# Mutating a nanobody against a bacterial protein-glutamate methylesterase

Target, a bacterial protein-glutamate methylesterase (possibly a single domain): MGEVLEKIGAATLRRLPVLIVQHMPPIFTAVFAEHMGSRVGLPSGEGKADEPLQPGRIYVAPGGRHMGLVAGPGREPVIRLDDGPPVNFCRPAVDVLFKDAAAIFGSATVSVILTGMGSDGTHGARALVDAGGPVLAQDEATSTVWGMPGSVAKAGLAQAVLPLPEIGPALRSLITGQPA

Starting binder, a 126-residue nanobody (VHH): DVQLVESGGGLVQAGGSLRLSCAASGFTFSAAYMYWGRQAPGKGREWVSGIDLGLGLAAYASSVKGRFTISRDNAKNTLYLQMNNLKPEDTALYYCVKLDGSDYYDSDINSPFFYWGQGTQVTVSS

Here is the predicted structure of the unmutated complex.
Amino acid sequence: MGEVLEKIGAATLRRLPVLIVQHMPPIFTAVFAEHMGSRVGLPSGEGKADEPLQPGRIYVAPGGRHMGLVAGPGREPVIRLDDGPPVNFCRPAVDVLFKDAAAIFGSATVSVILTGMGSDGTHGARALVDAGGPVLAQDEATSTVWGMPGSVAKAGLAQAVLPLPEIGPALRSLITGQPA
Amino acid sequence: DVQLVESGGGLVQAGGSLRLSCAASGFTFSAAYMYWGRQAPGKGREWVSGIDLGLGLAAYASSVKGRFTISRDNAKNTLYLQMNNLKPEDTALYYCVKLDGSDYYDSDINSPFFYWGQGTQVTVSS
Repeated sequence: MGEVLEKIGAATLRRLPVLIVQHMPPIFTAVFAEHMGSRVGLPSGEGKADEPLQPGRIYVAPGGRHMGLVAGPGREPVIRLDDGPPVNFCRPAVDVLFKDAAAIFGSATVSVILTGMGSDGTHGARALVDAGGPVLAQDEATSTVWGMPGSVAKAGLAQAVLPLPEIGPALRSLITGQPA
Repeated sequence: DVQLVESGGGLVQAGGSLRLSCAASGFTFSAAYMYWGRQAPGKGREWVSGIDLGLGLAAYASSVKGRFTISRDNAKNTLYLQMNNLKPEDTALYYCVKLDGSDYYDSDINSPFFYWGQGTQVTVSS
């Protein structure tokens, strides 16, 4: 995760909010958010209910809760936190975030599925693709476990399946509209 | 079979120190997120500390931060908890904990996806 964000670069990331779901227990997610923010030099934290999204800020789903998005009073996107049951045996789940992102941002999203077990993220990736948002997946060779990215790739939902070192540059290219 | 065997508990005066150990077997220790949990008499289980495998991150409950240090020795398949400046409210049965099925997570500390050892008793006298 951090390597990908570093290769996109803080200047590019200041153009948009960064939303992260990492499958980890609640005790870890605040420390993870601090680590990511320090690594790229951007403000970062766990998402808070009704918090408006700001460009150049990293939002990590709190462990033990689902993080999604909803239109706020001024139609601005805000964080939604949900204590519902696990999705795909996960809480937080990628599918929860991705489905809301598709509904709120449509084709303005840029997303990636990195190494992980299971298939969380595949239904959400379908929603993003249907809304016109590009989805990238980590390749098998660089994945510790090619479960989640493999599921997305096998469903034909990934615009590109890339080794880990190429994902950051590819995302930067998608965000900036410039060749990698 | 997964086995987590805690040791190092005992009776200690307030302000004292103890070091807990957890001998782990039956899984690839270096690839596992490891935790310490505890249960005080008449209370529910709570998380104390956790340590990740790749980032060197350690996390602590607010009640123990600055006093407790989690560490792991992957060569010995052993998890440690150094407990300093102990207080009577730290009295509890301390458990070594592993997430079973590595990529599955539920927020509930009582989830069947967490594998708990048998525990080691820590008693802090005033």

The target site included the helical residues Pro26, Ile27, Phe28, Val31, Phe32 and His35. Around them lay loops carrying His23, Met24, Pro25, Gly64, Pro86, Asn88 to Arg91, and Gly116 to Gly118.

All structures and binding effects described here came from computation, and none was measured. A script chose the mutations, all in the binder, and each variant was compared with the template, meaning the best design up to that point. Residues are numbered sequentially along each chain, not by an antibody scheme.

## 1. p.Ile51Glu

This mutation replaced a hydrophobic CDR2 residue with an acidic one. The starting design could not be placed reliably on the target, so Ile51 had no assignable contacts. The change was predicted to be neutral, and the template was unchanged. The variant's position was equally uncertain, leaving little to learn about charge here.

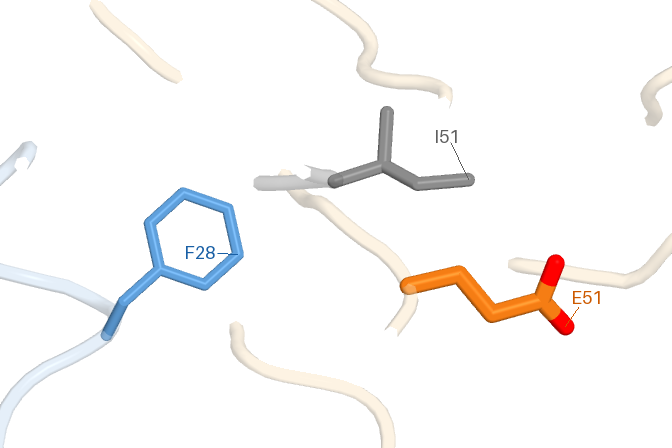
Binder p.Ile51Glu is shown with target Phe28, with the old side chain in gray, the new one in orange and target residues in blue. These views use one predicted model apiece and draw its polar contacts as dashes; a bond that most other predictions lack is treated as absent in the text.

## 2. p.Leu57Ser and p.Tyr105Glu

Leu57 in CDR2 became a small polar serine, and Tyr105 in CDR3 became glutamate. Neither original residue had known partners in the unplaced template. Together, the mutations were predicted to be deleterious. No dependable binding geometry emerged. Both removed hydrophobic surface, which may have mattered, but their effects could not be separated.

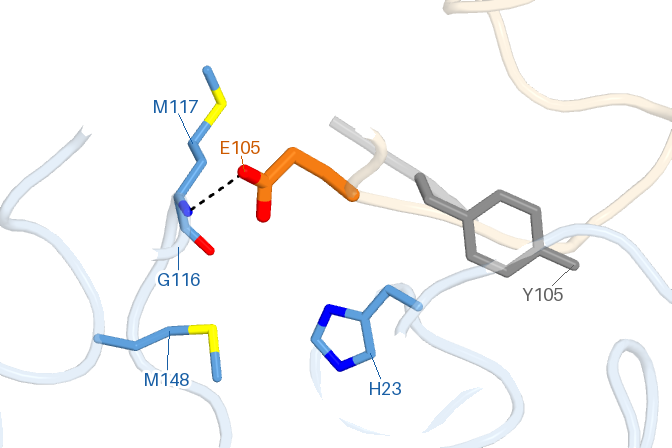
Binder p.Tyr105Glu is shown with target His23, Gly116, Met117 and Met148, with the old binder laid onto the new pose.

## 3. p.Gly50Ile

A branched side chain was added at Gly50 in CDR2, whose contacts were likewise undefined. The variant was predicted to bind more weakly. It also lacked a reliable placement, so contacts offered no explanation, although replacing glycine generally costs both space and backbone freedom.

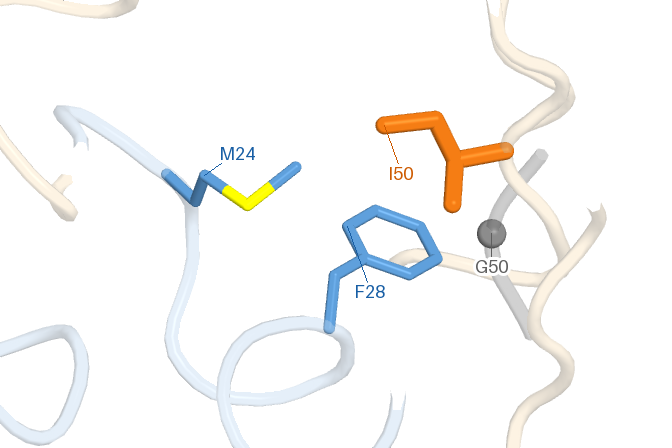
Binder p.Gly50Ile is shown with target Met24 and Phe28.

## 4. p.Tyr35Ile and p.Ile51Met

Tyr35 in CDR1 became a smaller aliphatic residue, while Ile51 in CDR2 became the more flexible methionine. Neither had established contacts beforehand. The pair produced a predicted gain and became the template.

The binder now had a defined position, with Ile35 resting against target Pro25 and Phe28, and Met51 just grazing Phe28. Isoleucine plausibly suited this nonpolar patch better than a long, hydroxyl-tipped tyrosine. Neither mutation was tested alone, however, so the credit belonged to the pair.

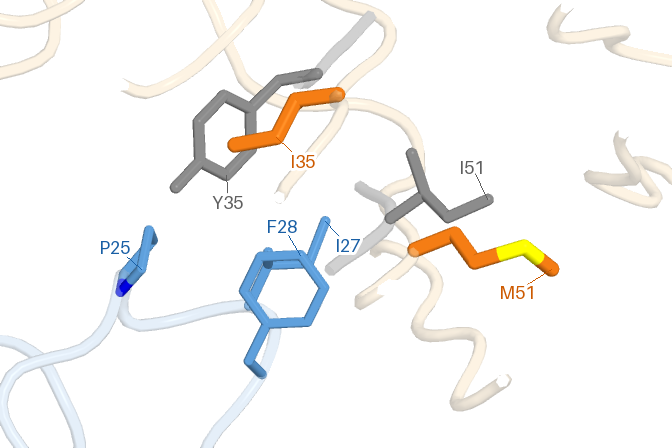
Binder p.Tyr35Ile and p.Ile51Met are shown with target Pro25, Ile27 and Phe28.

## 5. p.Gly50Tyr and p.Asp103Glu

Gly50, which lightly contacted target Ile27 and Phe28, received an aromatic ring. CDR3 Asp103, at the edge of target His23 and Met117, was lengthened by a methylene group. A predicted loss followed, and the binder no longer held a definite position. Tyrosine may have crowded the target helix, though the longer acid could also have contributed.

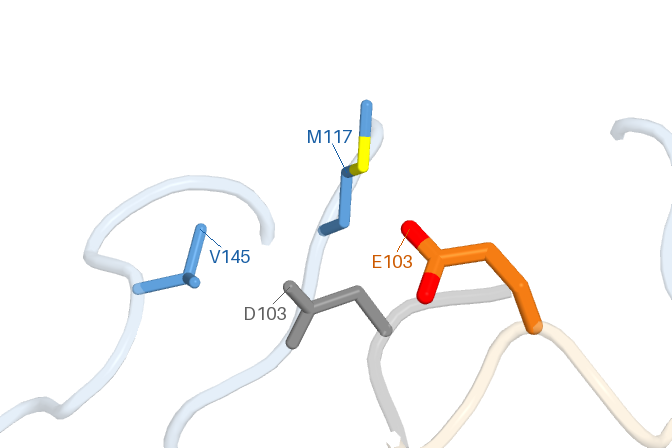
Binder p.Asp103Glu is shown with target Met117 and Val145, with the variant laid onto the earlier design's pose.

## 6. p.Gly50Pro

Proline replaced the glycine that skimmed target Ile27 and Phe28. This mutation was predicted to be deleterious, and the modelled placement became unreliable. Proline adds bulk, restricts the backbone and removes an amide hydrogen, any of which might have disturbed the strand leading into the CDR2 loop.

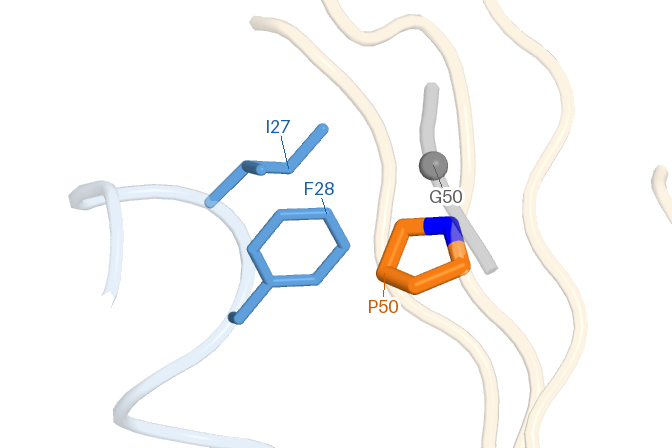
Binder p.Gly50Pro is shown with target Ile27 and Phe28.

## 7. p.Leu57Tyr

CDR2 Leu57, which lay against Val31 and His35 on the target helix, became tyrosine. The variant was predicted to bind more weakly. Its position was too uncertain for new contacts to be assigned. A long, rigid ring may have fitted the helix surface less well than leucine's compact branch.

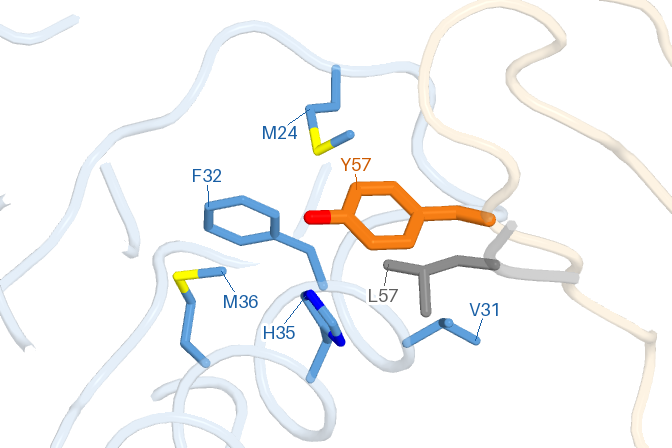
Binder p.Leu57Tyr is shown with target Met24, Val31, Phe32, His35 and Met36.

## 8. p.Gly50Met

This variant put a flexible hydrophobic chain on Gly50, which had made only marginal contact with target Ile27 and Phe28. The result was a predicted loss, with no trustworthy pose. Methionine matched the nonpolar character of those residues, so a shortage of room or a need for glycine's backbone freedom seemed likelier than a chemical mismatch.

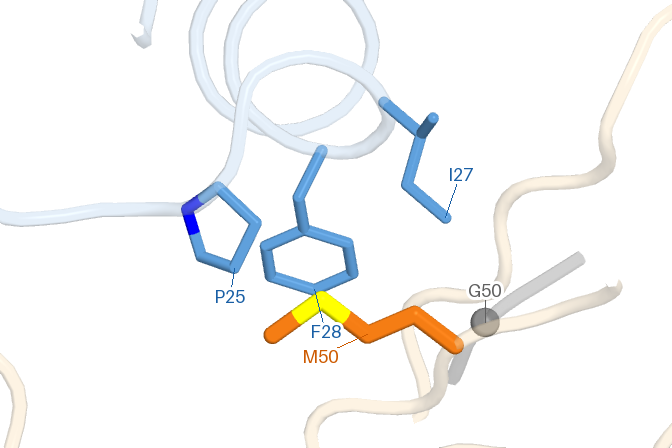
Binder p.Gly50Met is shown with target Pro25, Ile27 and Phe28.

## 9. p.Gly50Ser

Serine added a small, hydroxyl-bearing side chain where Gly50 brushed target Ile27 and Phe28. The variant was predicted to bind much more weakly and could not be placed with confidence. Size alone could not explain this, because larger residues had cost less. An unpartnered hydroxyl beside nonpolar target residues may have added a penalty to that of losing glycine.

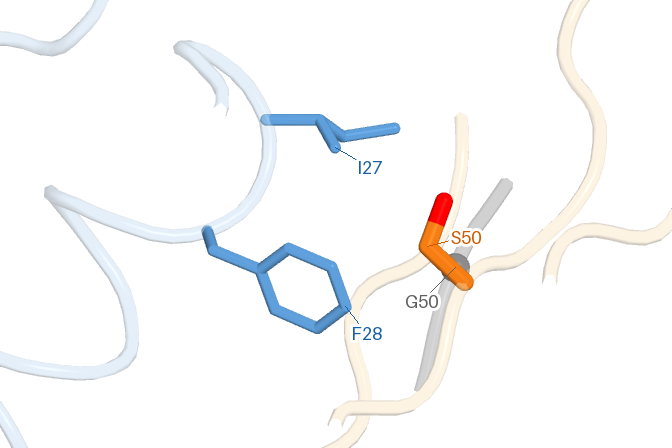
Binder p.Gly50Ser is shown with target Ile27 and Phe28.

## 10. p.Gly50Ala and p.Asp103Tyr

Gly50 gained just a methyl group beside target Ile27 and Phe28. At the same time, Asp103, in faint contact with target His23 and Met117, became tyrosine. The combination was predicted to be deleterious and left the pose unresolved. This matched the other losses at position 50, but the accompanying CDR3 mutation prevented a verdict on alanine itself.

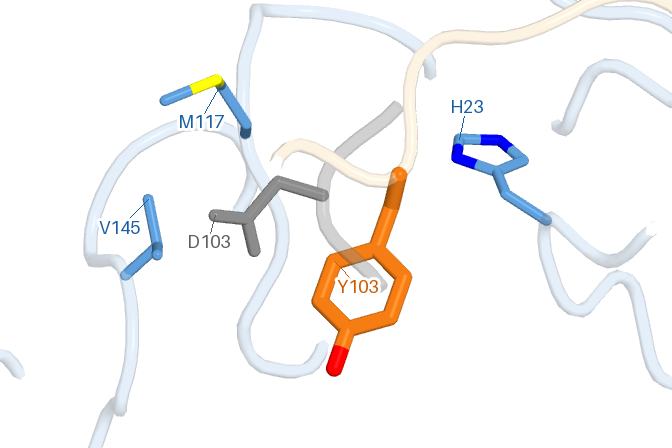
Binder p.Asp103Tyr is shown with target His23, Met117 and Val145.

## 11. p.Ala59Glu

Ala59 in CDR2, nestled against target Ile27 and Phe28, became glutamate. This brought a large predicted loss, and no credible pose remained. The likely reason was that a long, charged side chain had entered a close hydrophobic contact, where it would have to shed water without gaining a compensating partner.

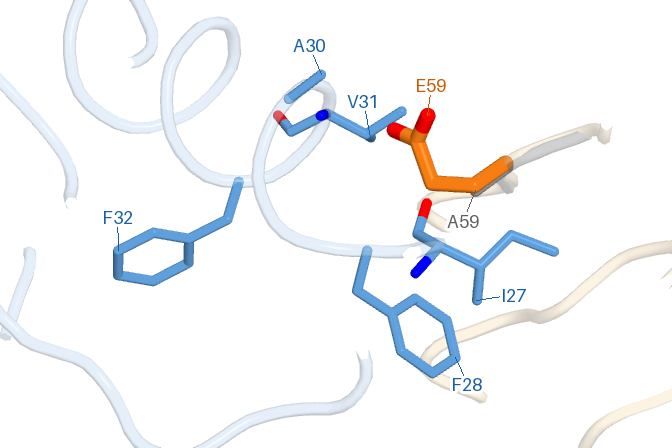
Binder p.Ala59Glu is shown with target Ile27, Phe28, Ala30, Val31 and Phe32, with the variant laid onto the earlier design's pose.

## 12. p.Leu57Phe

Phenylalanine replaced the leucine that leaned on target Val31 and His35. The variant was predicted to bind more weakly, and its placement was uncertain. Since phenylalanine lacks tyrosine's hydroxyl yet also fell short, the size or flat shape of the ring was probably the shared problem.

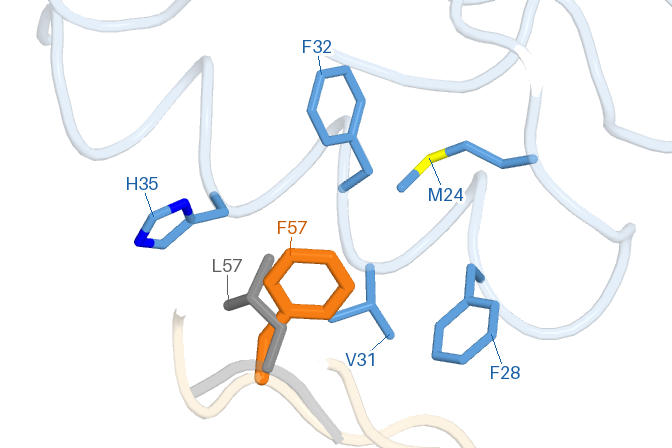
Binder p.Leu57Phe is shown with target Met24, Phe28, Val31, Phe32 and His35.

## 13. p.Ile35Glu

CDR1 Ile35, in contact with target Pro25 and Phe28, became glutamate. The mutation was predicted to be strongly deleterious, and the defined binding geometry disappeared. As at position 59, a carboxylate probably fared poorly against nonpolar rings. The result supported a role for isoleucine here without establishing its share of the gain in variant 4.

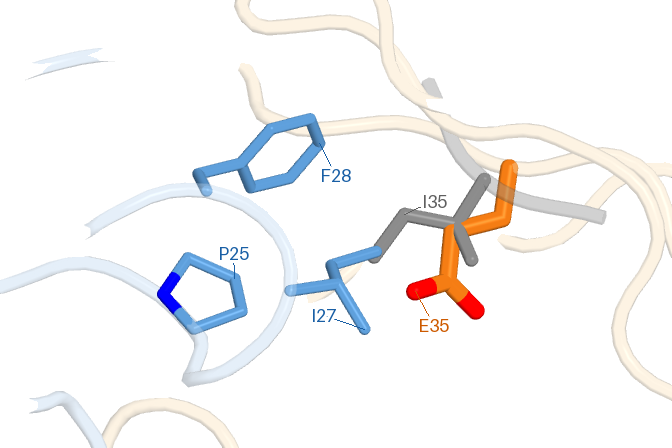
Binder p.Ile35Glu is shown with target Pro25, Ile27 and Phe28.

## 14. p.Leu99Asp

CDR3 Leu99, which rested on target Pro25, became the shorter, acidic aspartate. The variant was predicted to bind more tightly and became the template.

Asp99 itself kept no consistent contact with the target. Elsewhere, binder Tyr33 settled against target Pro25, binder Asp103 closed on target His23, and binder Tyr105 formed a backbone-to-backbone hydrogen bond with target Arg91. Removing leucine may have let the surrounding loops seat better. Unlike the residues replaced by glutamate at positions 35 and 59, this one could apparently give up its contact, with the new charge staying clear of the target.

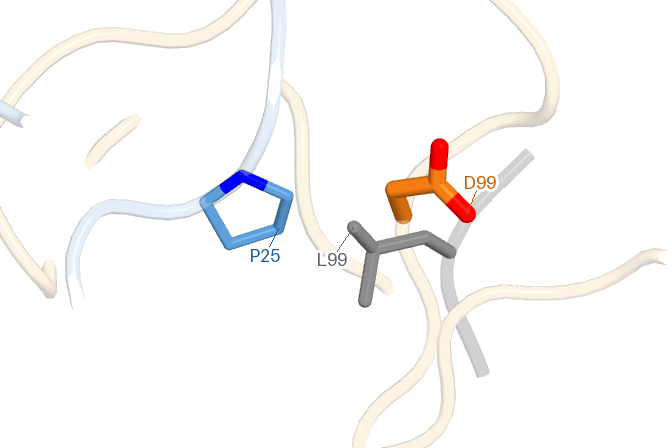
Binder p.Leu99Asp is shown with target Pro25.

## 15. p.Ala31Ser

A hydroxyl was added to CDR1 Ala31, which had no persistent target contact. The change was predicted to be neutral and was not carried forward. Ser31 also stayed away from the target, which probably explained why it made so little difference.

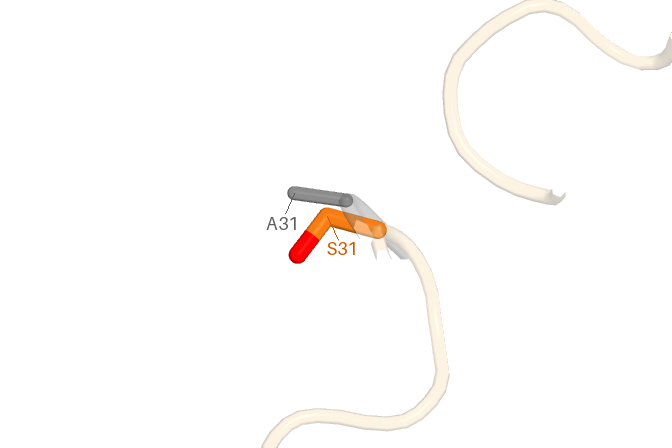
Binder p.Ala31Ser is shown, with no target residue close enough to be drawn.

## 16. p.Ser107Gly

CDR3 Ser107 became glycine. The serine had lain against target Gly64 and hydrogen-bonded to both that residue's backbone and target Arg91. The mutation was predicted to be beneficial and was retained.

Gly107 made only glancing contact with target Pro26, Gly64 and Arg91, while binder Leu55 gained packing against target Phe32. Binder Asp103 lost its packing and backbone hydrogen bond with target His23, and binder Asp106 lost its salt bridge to target Arg91. With so much given up, the contacts did not readily explain the gain. Glycine may have relaxed CDR3 and allowed a better overall fit.

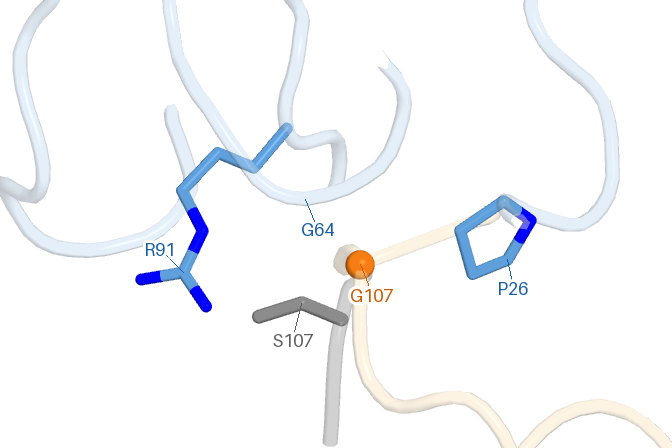
Binder p.Ser107Gly is shown with target Pro26, Gly64 and Arg91.

## The final design and what the target favored

Final binder: DVQLVESGGGLVQAGGSLRLSCAASGFTFSAAYMIWGRQAPGKGREWVSGMDLGLGLAAYASSVKGRFTISRDNAKNTLYLQMNNLKPEDTALYYCVKDDGSDYYDGDINSPFFYWGQGTQVTVSS

Variant 16 was the best overall, carrying p.Tyr35Ile, p.Ile51Met, p.Leu99Asp and p.Ser107Gly. It was predicted to bind much more tightly than the starting design, although confidence in its modelled interface was only moderate.

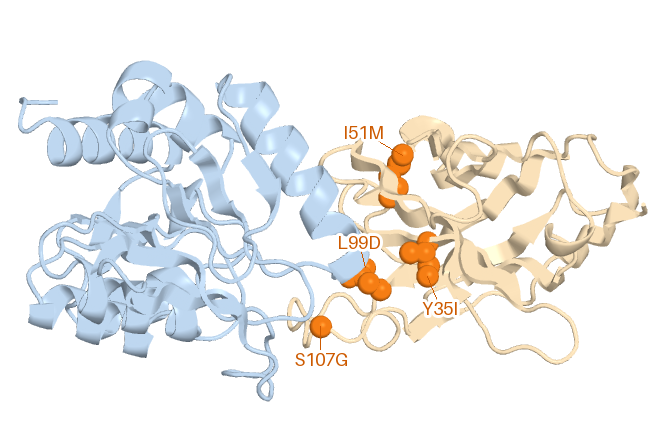
The whole final complex is shown with the target in pale blue, the binder in pale orange and the side chains that differ from the start as orange spheres.

The modelled interface was largely hydrophobic. Along the target helix, binder Trp47 met Ile27, Asp52 met Phe28, and Ala59 touched both. Binder Leu55 and Leu57 shared target Phe32, with Leu57 also reaching Val31 and His35. Binder Tyr33 covered target Met24, Pro25 and Phe28, and binder Phe113 joined it at Pro25.

CDR3 engaged the target loops. Binder Tyr105 lay along target His23 to Pro25 and kept its backbone hydrogen bond to Arg91, while binder Tyr104 contacted target Phe89, Met117 and Gly118. Binder Asp103 rested against target Met117 and hydrogen-bonded to its backbone, and binder Asp106 touched target Pro86. Most of these binder positions were never varied alone, so their importance was inferred from the model.

Overall, the predictions favored aromatic side chains around target Pro25 and compact nonpolar ones against the helix, with binder Gly50 left unchanged, leucine at 57 and alanine at 59. They also favored Ile35 with Met51, although neither was among the final model's main contacts, along with aspartate at 99 and glycine at 107. They disfavored every tested replacement of Gly50, aromatic rings at 57 and, strongly, glutamate at 35 or 59. A close fit over target Pro25, Ile27 and Phe28 appeared more important to predicted binding than preserving every hydrogen bond or salt bridge.